# Fitting a nanobody to a bacterial CoA-binding protein

The starting design is a nanobody (VHH) that sits against the surface loops of a bacterial CoA-binding protein, mainly using its CDR2 and CDR3 binding loops and nearby framework residues. All structures and binding changes described here come from computation, and none has been measured.

Target sequence: MPRGNNQKSPSSWSNPGLIREILEESRTVAVVGLSDKTFRPSHDVARFLIEHGYHVVGVNPNVDEILGAICYPTLAEVPEPIDVVCVFRRPEAVDAVVSEVIRLKIPYLWLQIGVVDEAAAQRAHEAGVKVVMNRCMKLELERQ

Starting binder sequence: EVQLVESGGGLVQAGGSLRLSCVASGITVGGADLAWYRQPPGNERDWVATIYRGRAYYADSVKGRFTVSRDNAKNTLYLQMNSLEPEDTATYYCWDEDFEIWGQGTLVTVSS

Numbering runs sequentially along each chain, without an antibody numbering scheme. Binder Trp47, Thr50, Tyr52 and Tyr57 gather around target Phe39. In CDR3, acidic binder residues form salt bridges with target arginines: Asp96 and Asp98 with Arg90, Glu97 with Arg40, and Glu100 with Arg89. Binder Trp95 and Trp102 rest against the target loop carrying Pro61 and Asn62.

Each design is made from, and compared with, the best one so far, called the parent sequence.

## Around target Phe39 and Arg40

What is the predicted impact of p.Gly31Asp and p.Tyr52Asp on binding strength?

Predicted binding strength decreases. In the parent sequence, binder Tyr52 lies against target Phe39, Arg40 and Pro41, while binder Gly31 in CDR1 grazes target Arg90. The new design cannot be placed reliably on the target. Trading a broad ring for a small carboxylate probably costs packing, but neither mutation is tested alone.

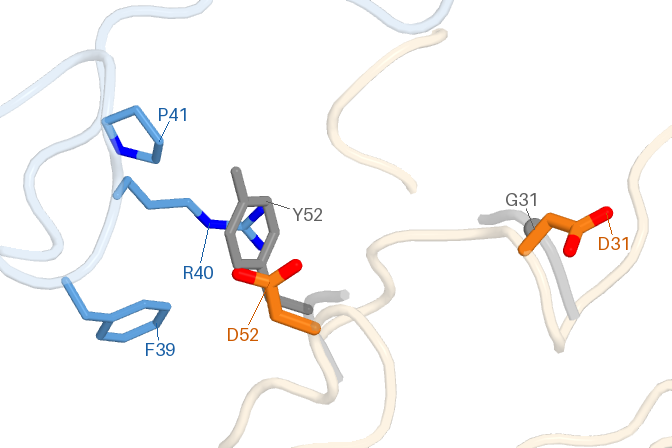
Binder p.Tyr52Asp and p.Gly31Asp, with old side chains in gray, new ones in orange, and target Phe39, Arg40 and Pro41 in blue. Only one of the repeated predictions is pictured each time, with dashes for its possible hydrogen bonds; the text counts only contacts that most of the models share.

Is p.Tyr57Lys with p.Glu97Gly an upgrade?

No, it is a predicted downgrade. The mutations remove a CDR2 ring from target Phe39 and a CDR3 acid from target Arg40, and no dependable binding position emerges. Both make the binder more positive, which may suit this basic surface poorly.

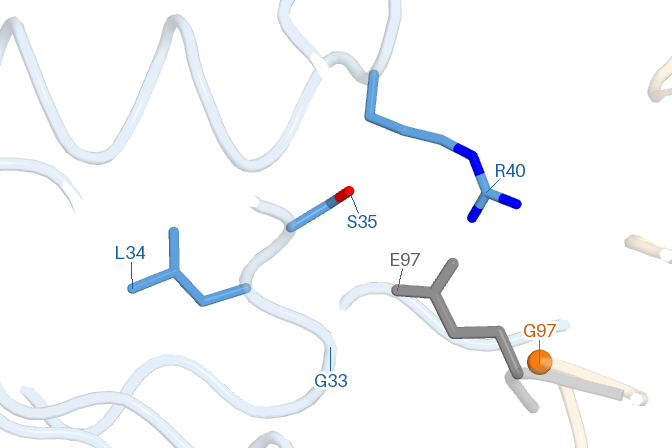
Binder p.Glu97Gly overlaid on the parent's pose, with target Ser35 and Arg40.

## CDR3 and the target loops at Asn62 and Arg90

Assume p.Ile27His, p.Thr50Ile and p.Asp98Glu are introduced. Is binding predicted to drop?

Yes, it is predicted to drop. In the parent sequence, binder Ile27 skims target Arg90 and binder Thr50 touches target Phe39. Binder Asp98 nestles against target Arg89 and Arg90, with hydrogen bonds involving the backbone and a salt bridge to the latter. A longer glutamate might upset this fit, but the new placement is too uncertain to tell.

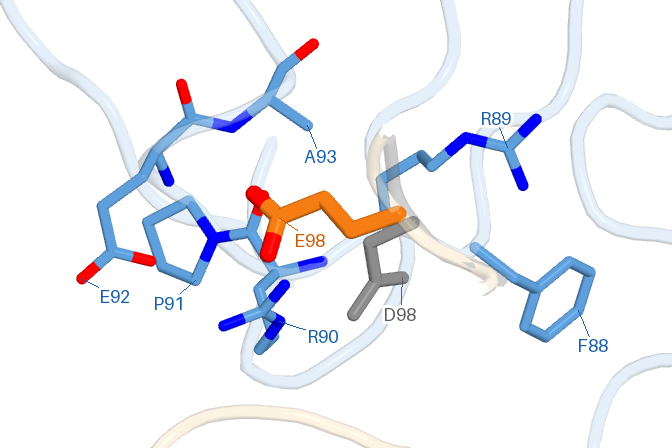
Binder p.Asp98Glu overlaid on the parent's pose, with target Arg89 and Arg90.

Might the design with p.Trp95Gln and p.Asp98Tyr be expected to bind more poorly?

Yes, poorer binding is expected. The binder gives up the ring that covers target Pro61 and Asn62 and the charge that pairs with target Arg90. Either loss could matter, and the new contacts cannot be assigned reliably.

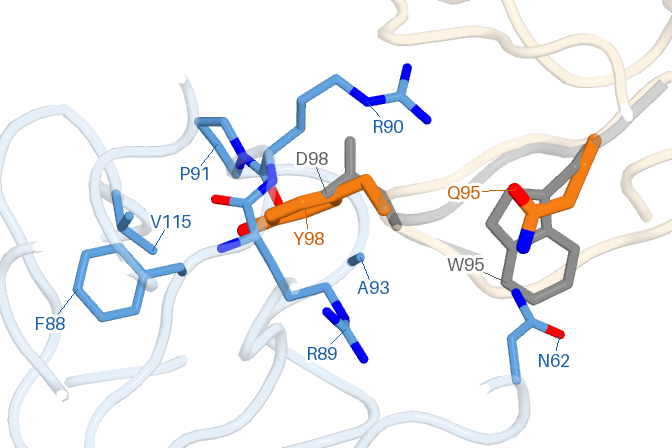
Binder p.Asp98Tyr and p.Trp95Gln overlaid on the parent's pose, with target Asn62, Arg89 and Arg90.

Is the binder worse than the parent sequence after p.Trp95Tyr, p.Phe99Gly and p.Glu100Trp?

No, it is predicted to bind far better, and this design becomes the parent sequence. Binder Glu100 touches target Pro61 and pairs with target Arg89, whereas its tryptophan replacement spreads across target Val59, Asn60, Pro61 and Arg89. Binder Tyr95 lacks the old contact with target Pro61 but adds a hydrogen bond to target Asn62. Binder Gly99 only brushes the target, giving up phenylalanine's packing against target Arg90, Glu92 and Ala93.

Elsewhere, binder Asp33 replaces binder Glu97 as the partner of target Arg40, and binder Tyr37 hydrogen-bonds to target Lys37. Binder Asp98 loses its salt bridge and hydrogen bond to target Arg90. The broad new indole plausibly helps, perhaps with glycine making room, but the gain belongs to the mutations as a set.

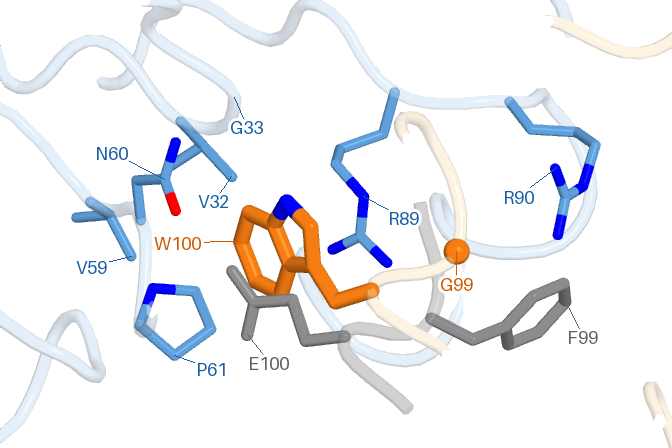
Binder p.Glu100Trp and p.Phe99Gly, with target Val59, Asn60, Pro61, Arg89 and Arg90.

How do p.Asp33Asn, p.Tyr95Phe and p.Gly99Asp affect computed binding strength?

Computed binding strength falls sharply. Binder Asn33 lets go of target Arg40, and binder Phe95 still touches target Asn62 but has no hydroxyl for the hydrogen bond. Binder Asp99 pairs with target Arg90 while binder Asp96 loses that pairing, so the added acid may merely displace its neighbor. Binder Glu97 returns to target Arg40, apparently without making up the difference.

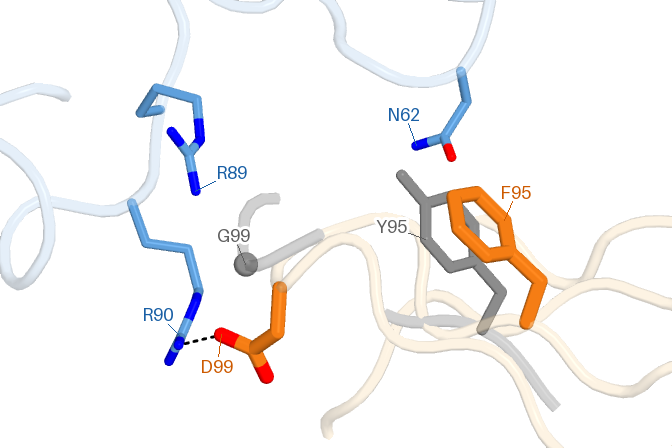
Binder p.Tyr95Phe and p.Gly99Asp, with target Asn62, Arg89 and Arg90.

## CDR1 and the CDR2 face

Is p.Gly31Asn an upgrade?

No, it is more of a sidegrade in the prediction, and it is not kept. Neither residue holds a lasting target contact at this CDR1 position, which likely explains the indifference.

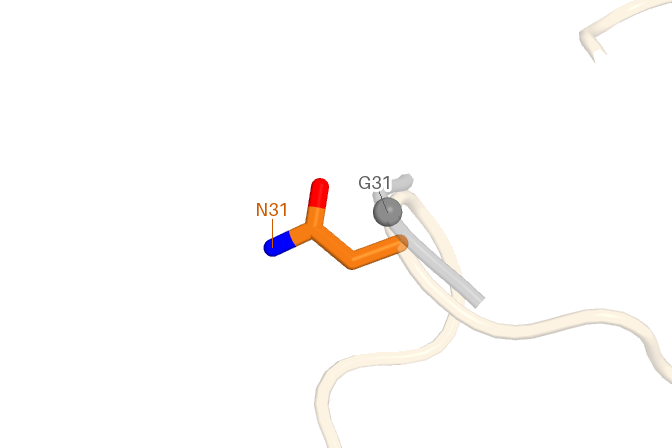
Binder p.Gly31Asn, with no target residue near enough to draw.

Suppose p.Thr50Met is introduced. Is binding predicted to drop?

No, it is predicted to rise, and the mutation joins the parent sequence. Both side chains lie against target Phe39, but methionine is longer, more flexible and less polar, so it may fit the ring more snugly. Binder Glu97 also gains a salt bridge to target Lys37.

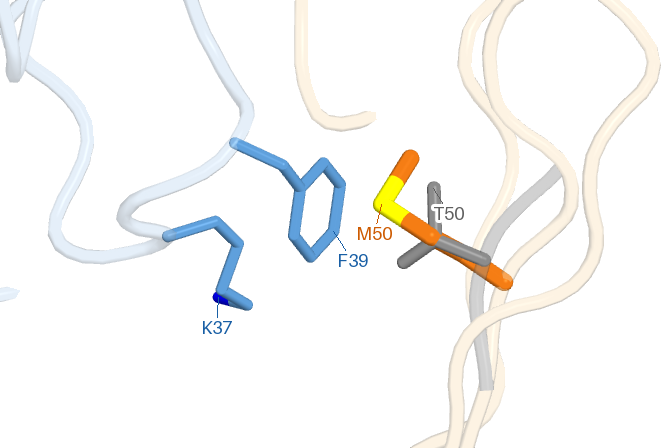
Binder p.Thr50Met, with target Lys37 and Phe39.

Might p.Gly31Asn be expected to weaken binding in this new parent sequence?

No, predicted binding is again similar, and glycine stays. Binder position 31 still has no steady hold on the target with either residue.

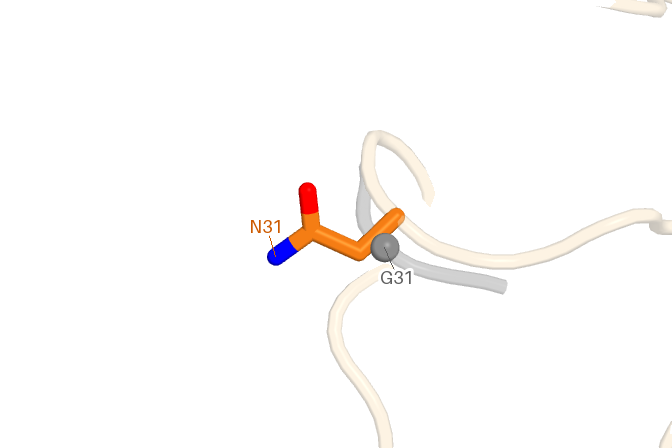
Binder p.Gly31Asn, with no target residue within drawing range.

Is the binder worse than the parent sequence after p.Met50Asp and p.Asp96Glu?

Yes, it is predicted to bind far worse. Binder Asp50 stays against target Phe39 and even gains a salt bridge to target Lys37, while binder Glu96 preserves the pairing with target Arg90. Binder Tyr95, however, stops packing against target Asn62. Stripping water from a carboxylate beside an aromatic ring may cost more than the new bridge repays, though the longer acid at binder position 96 could contribute.

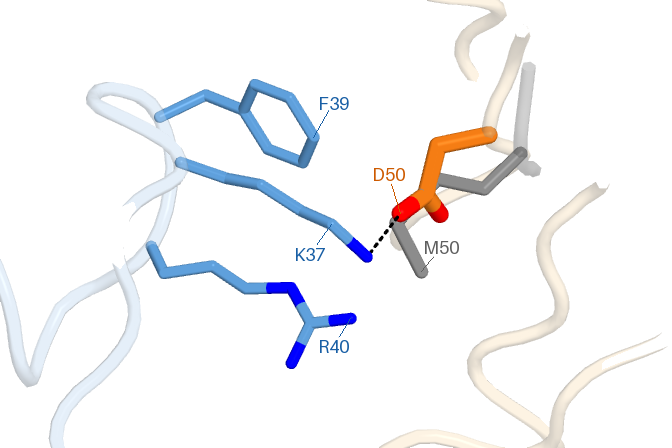
Binder p.Met50Asp, with target Lys37, Phe39 and Arg40.

What impact does p.Ala56Thr have on modelled binding strength?

Modelled binding strength is essentially unaffected, and alanine stays. Although this position is in CDR2, neither side chain consistently reaches the target.

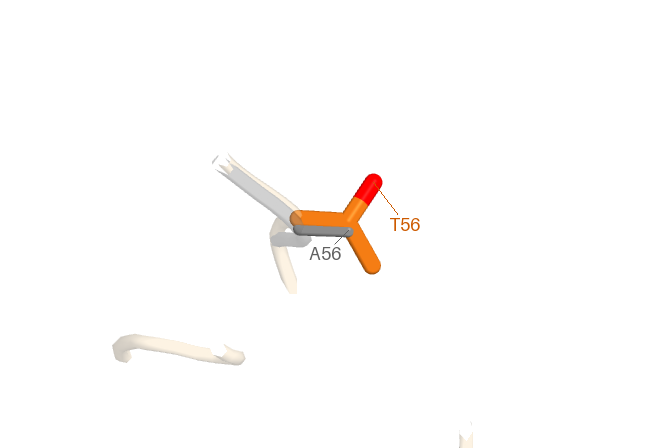
Binder p.Ala56Thr, with no target residue close enough to show.

## The target's basic patch and its edges

Is p.Tyr52Met with p.Asp98Glu an upgrade?

No, it is a large predicted downgrade. Binder Met52 keeps tyrosine's contacts with target Phe39 and Arg40 but misses target Pro41. In this parent sequence, binder Asp98 packs and pairs with target Arg89 and hydrogen-bonds to the backbone of target Arg90. Glutamate loses those interactions and pairs with target Arg90 instead, keeping the backbone hydrogen bond to target Arg89. Charge is unchanged, so shape and reach seem to matter at one or both positions.

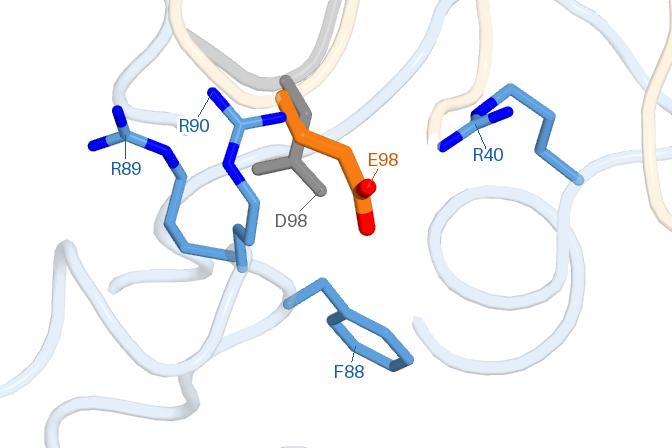
Binder p.Asp98Glu, with target Arg40, Arg89 and Arg90.

Assume p.Asp96Gln, p.Asp98Tyr and p.Trp100Gln are introduced. Is binding predicted to drop?

Yes, a steep drop is predicted. The mutations remove the acids facing target Arg89 and Arg90, along with the indole covering target Val59 through Pro61. The design finds no convincing position on the target, consistent with losing charge pairing and packing together.

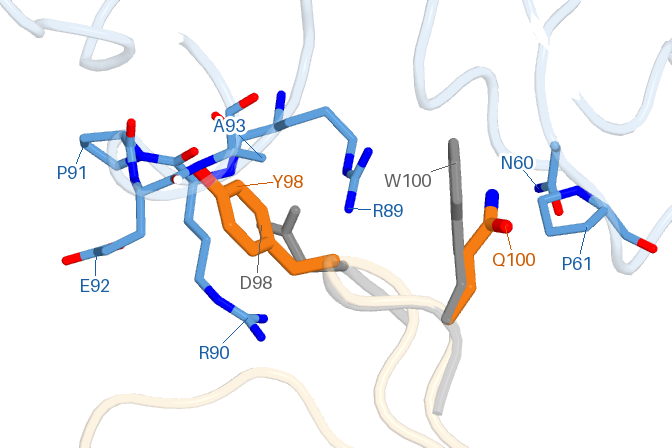
Binder p.Asp98Tyr and p.Trp100Gln overlaid on the parent's pose, with target Pro61, Arg89 and Arg90.

Might the design with p.Tyr52His, p.Glu97Ser and p.Asp98Phe be expected to bind more poorly?

Yes, much poorer binding is expected. The binder ring beside target Phe39 and Pro41 shrinks, and the acids paired with target Lys37 and Arg89 disappear. Lost charge complementarity is a plausible cause, but there is no trustworthy modelled complex to support it.

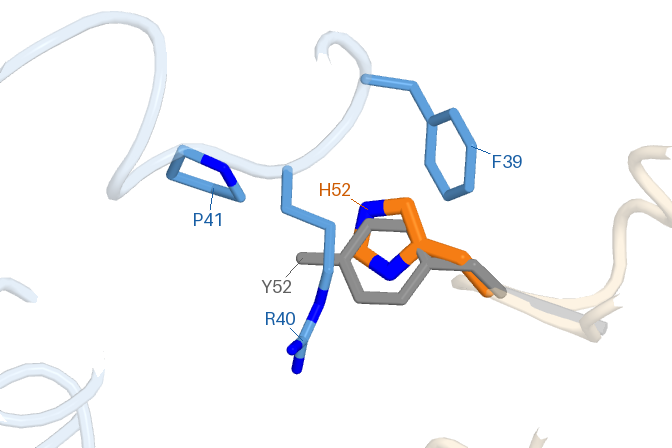
Binder p.Tyr52His overlaid on the parent's pose, with target Phe39, Arg40 and Pro41.

Is the binder worse than the parent sequence after p.Asp33Ala and p.Arg53Gln?

No, it is predicted to bind better, and both mutations are carried forward. Binder position 33 trades its salt bridge with target Arg40 for a glancing touch, while binder position 53 has no stable target contact before or after. Binder Tyr95 regains its hydrogen bond to target Asn62, and binder Glu97 gains one to target Ser35, although it also nears the like charge of target Asp36. Alanine may let CDR3 settle differently, or removing arginine may ease repulsion from the basic patch. This design cannot separate the two.

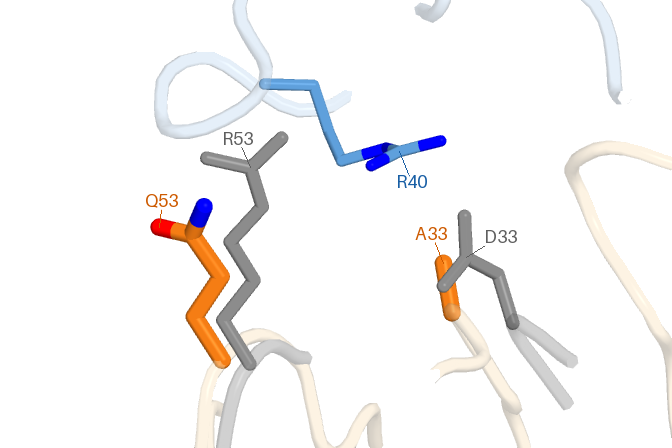
Binder p.Asp33Ala and p.Arg53Gln, with target Arg40.

What is the expected impact of p.Asp96Val and p.Glu97Gln on binding strength?

Expected binding strength decreases greatly. In the parent sequence, binder Asp96 pairs with target Arg90, and binder Glu97 with target Lys37 and Arg40. Neutral replacements cannot form these salt bridges, which may be why the design has no well-defined placement.

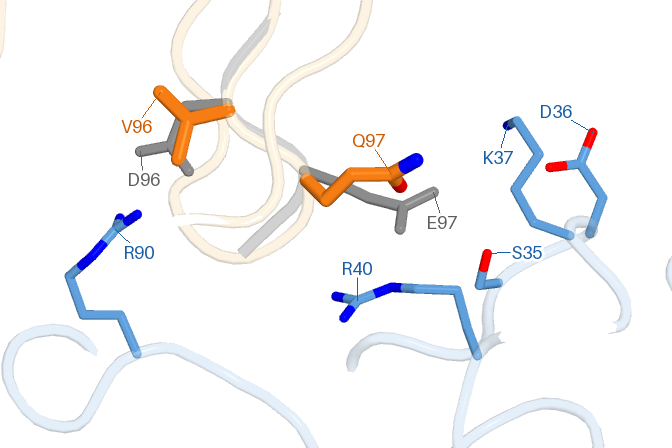
Binder p.Glu97Gln and p.Asp96Val overlaid on the parent's pose, with target Lys37, Arg40 and Arg90.

Is p.Ile27Tyr an upgrade?

No, it is a predicted sidegrade and is not kept. Tyrosine in CDR1 leans on target Arg90, which isoleucine only grazes, and binder Ala33 settles against target Arg40. The added contacts bring no clear benefit, for reasons the structure does not reveal.

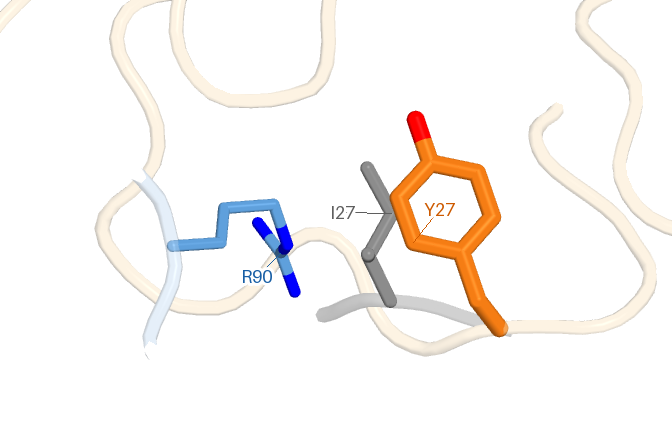
Binder p.Ile27Tyr, with target Arg90.

Suppose p.Ala33Gly and p.Asp98Asn are introduced. Is binding predicted to drop?

Yes, it is predicted to drop a long way. Binder position 33 scarcely meets target Arg40 either way. Binder Asp98 forms a salt bridge with that arginine in this parent sequence, and asparagine reduces it to a hydrogen bond while keeping the contacts with target Arg89 and Arg90. This suggests that the charge itself matters, although glycine may also loosen CDR1.

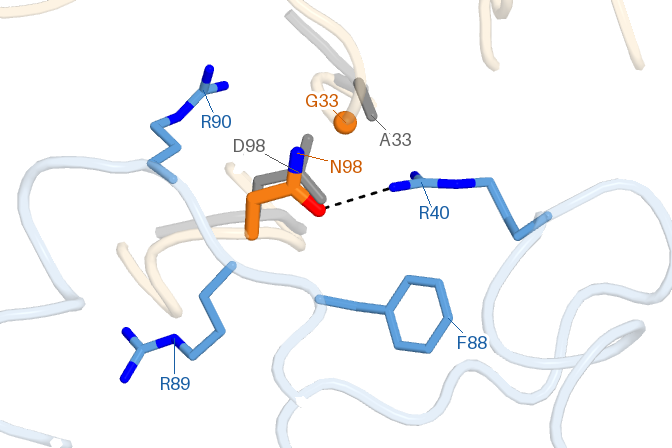
Binder p.Asp98Asn and p.Ala33Gly, with target Arg40, Arg89 and Arg90.

## The whole interface

The best design carries p.Asp33Ala, p.Thr50Met, p.Arg53Gln, p.Trp95Tyr, p.Phe99Gly and p.Glu100Trp. It is predicted to bind far better than the starting design, and its interface is modelled with confidence.

Final binder sequence: EVQLVESGGGLVQAGGSLRLSCVASGITVGGAALAWYRQPPGNERDWVAMIYQGRAYYADSVKGRFTVSRDNAKNTLYLQMNSLEPEDTATYYCYDEDGWIWGQGTLVTVSS

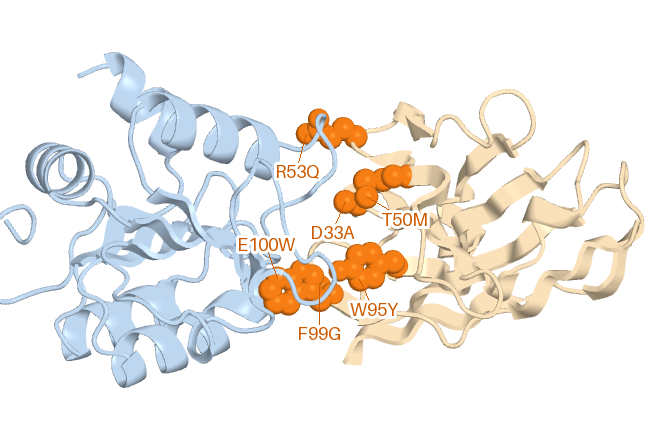
The final complex, with the target in pale blue, the binder in pale orange, and side chains that differ from the start as orange spheres.

The predictions favor a hydrophobic cradle for target Phe39, built from binder Trp47, Met50, Tyr52 and Tyr57, with Met50 the only improvement isolated by a single mutation. They also favor aromatic cover for target Val59 through Asn62: a broad ring at binder position 100, accompanied by Gly99, and rings that can hydrogen-bond at binder positions 95 and 102.

Against target Lys37, Arg40, Arg89 and Arg90, the predictions favor the binder's acidic run of Asp96, Glu97 and Asp98. Every design altering that run fares worse, even when charge is preserved, though each carries more than one mutation. Acid is not needed everywhere, since the binder improves with neutral residues at positions 33 and 53 together. The substitutions tried alone at binder positions 27, 31 and 56 offer little. The changes to avoid, as far as these combined mutations show, are putting charge beside target Phe39, replacing binder Tyr52, removing the hydroxyl of binder Tyr95, and neutralizing or lengthening the acids at binder positions 96 to 98.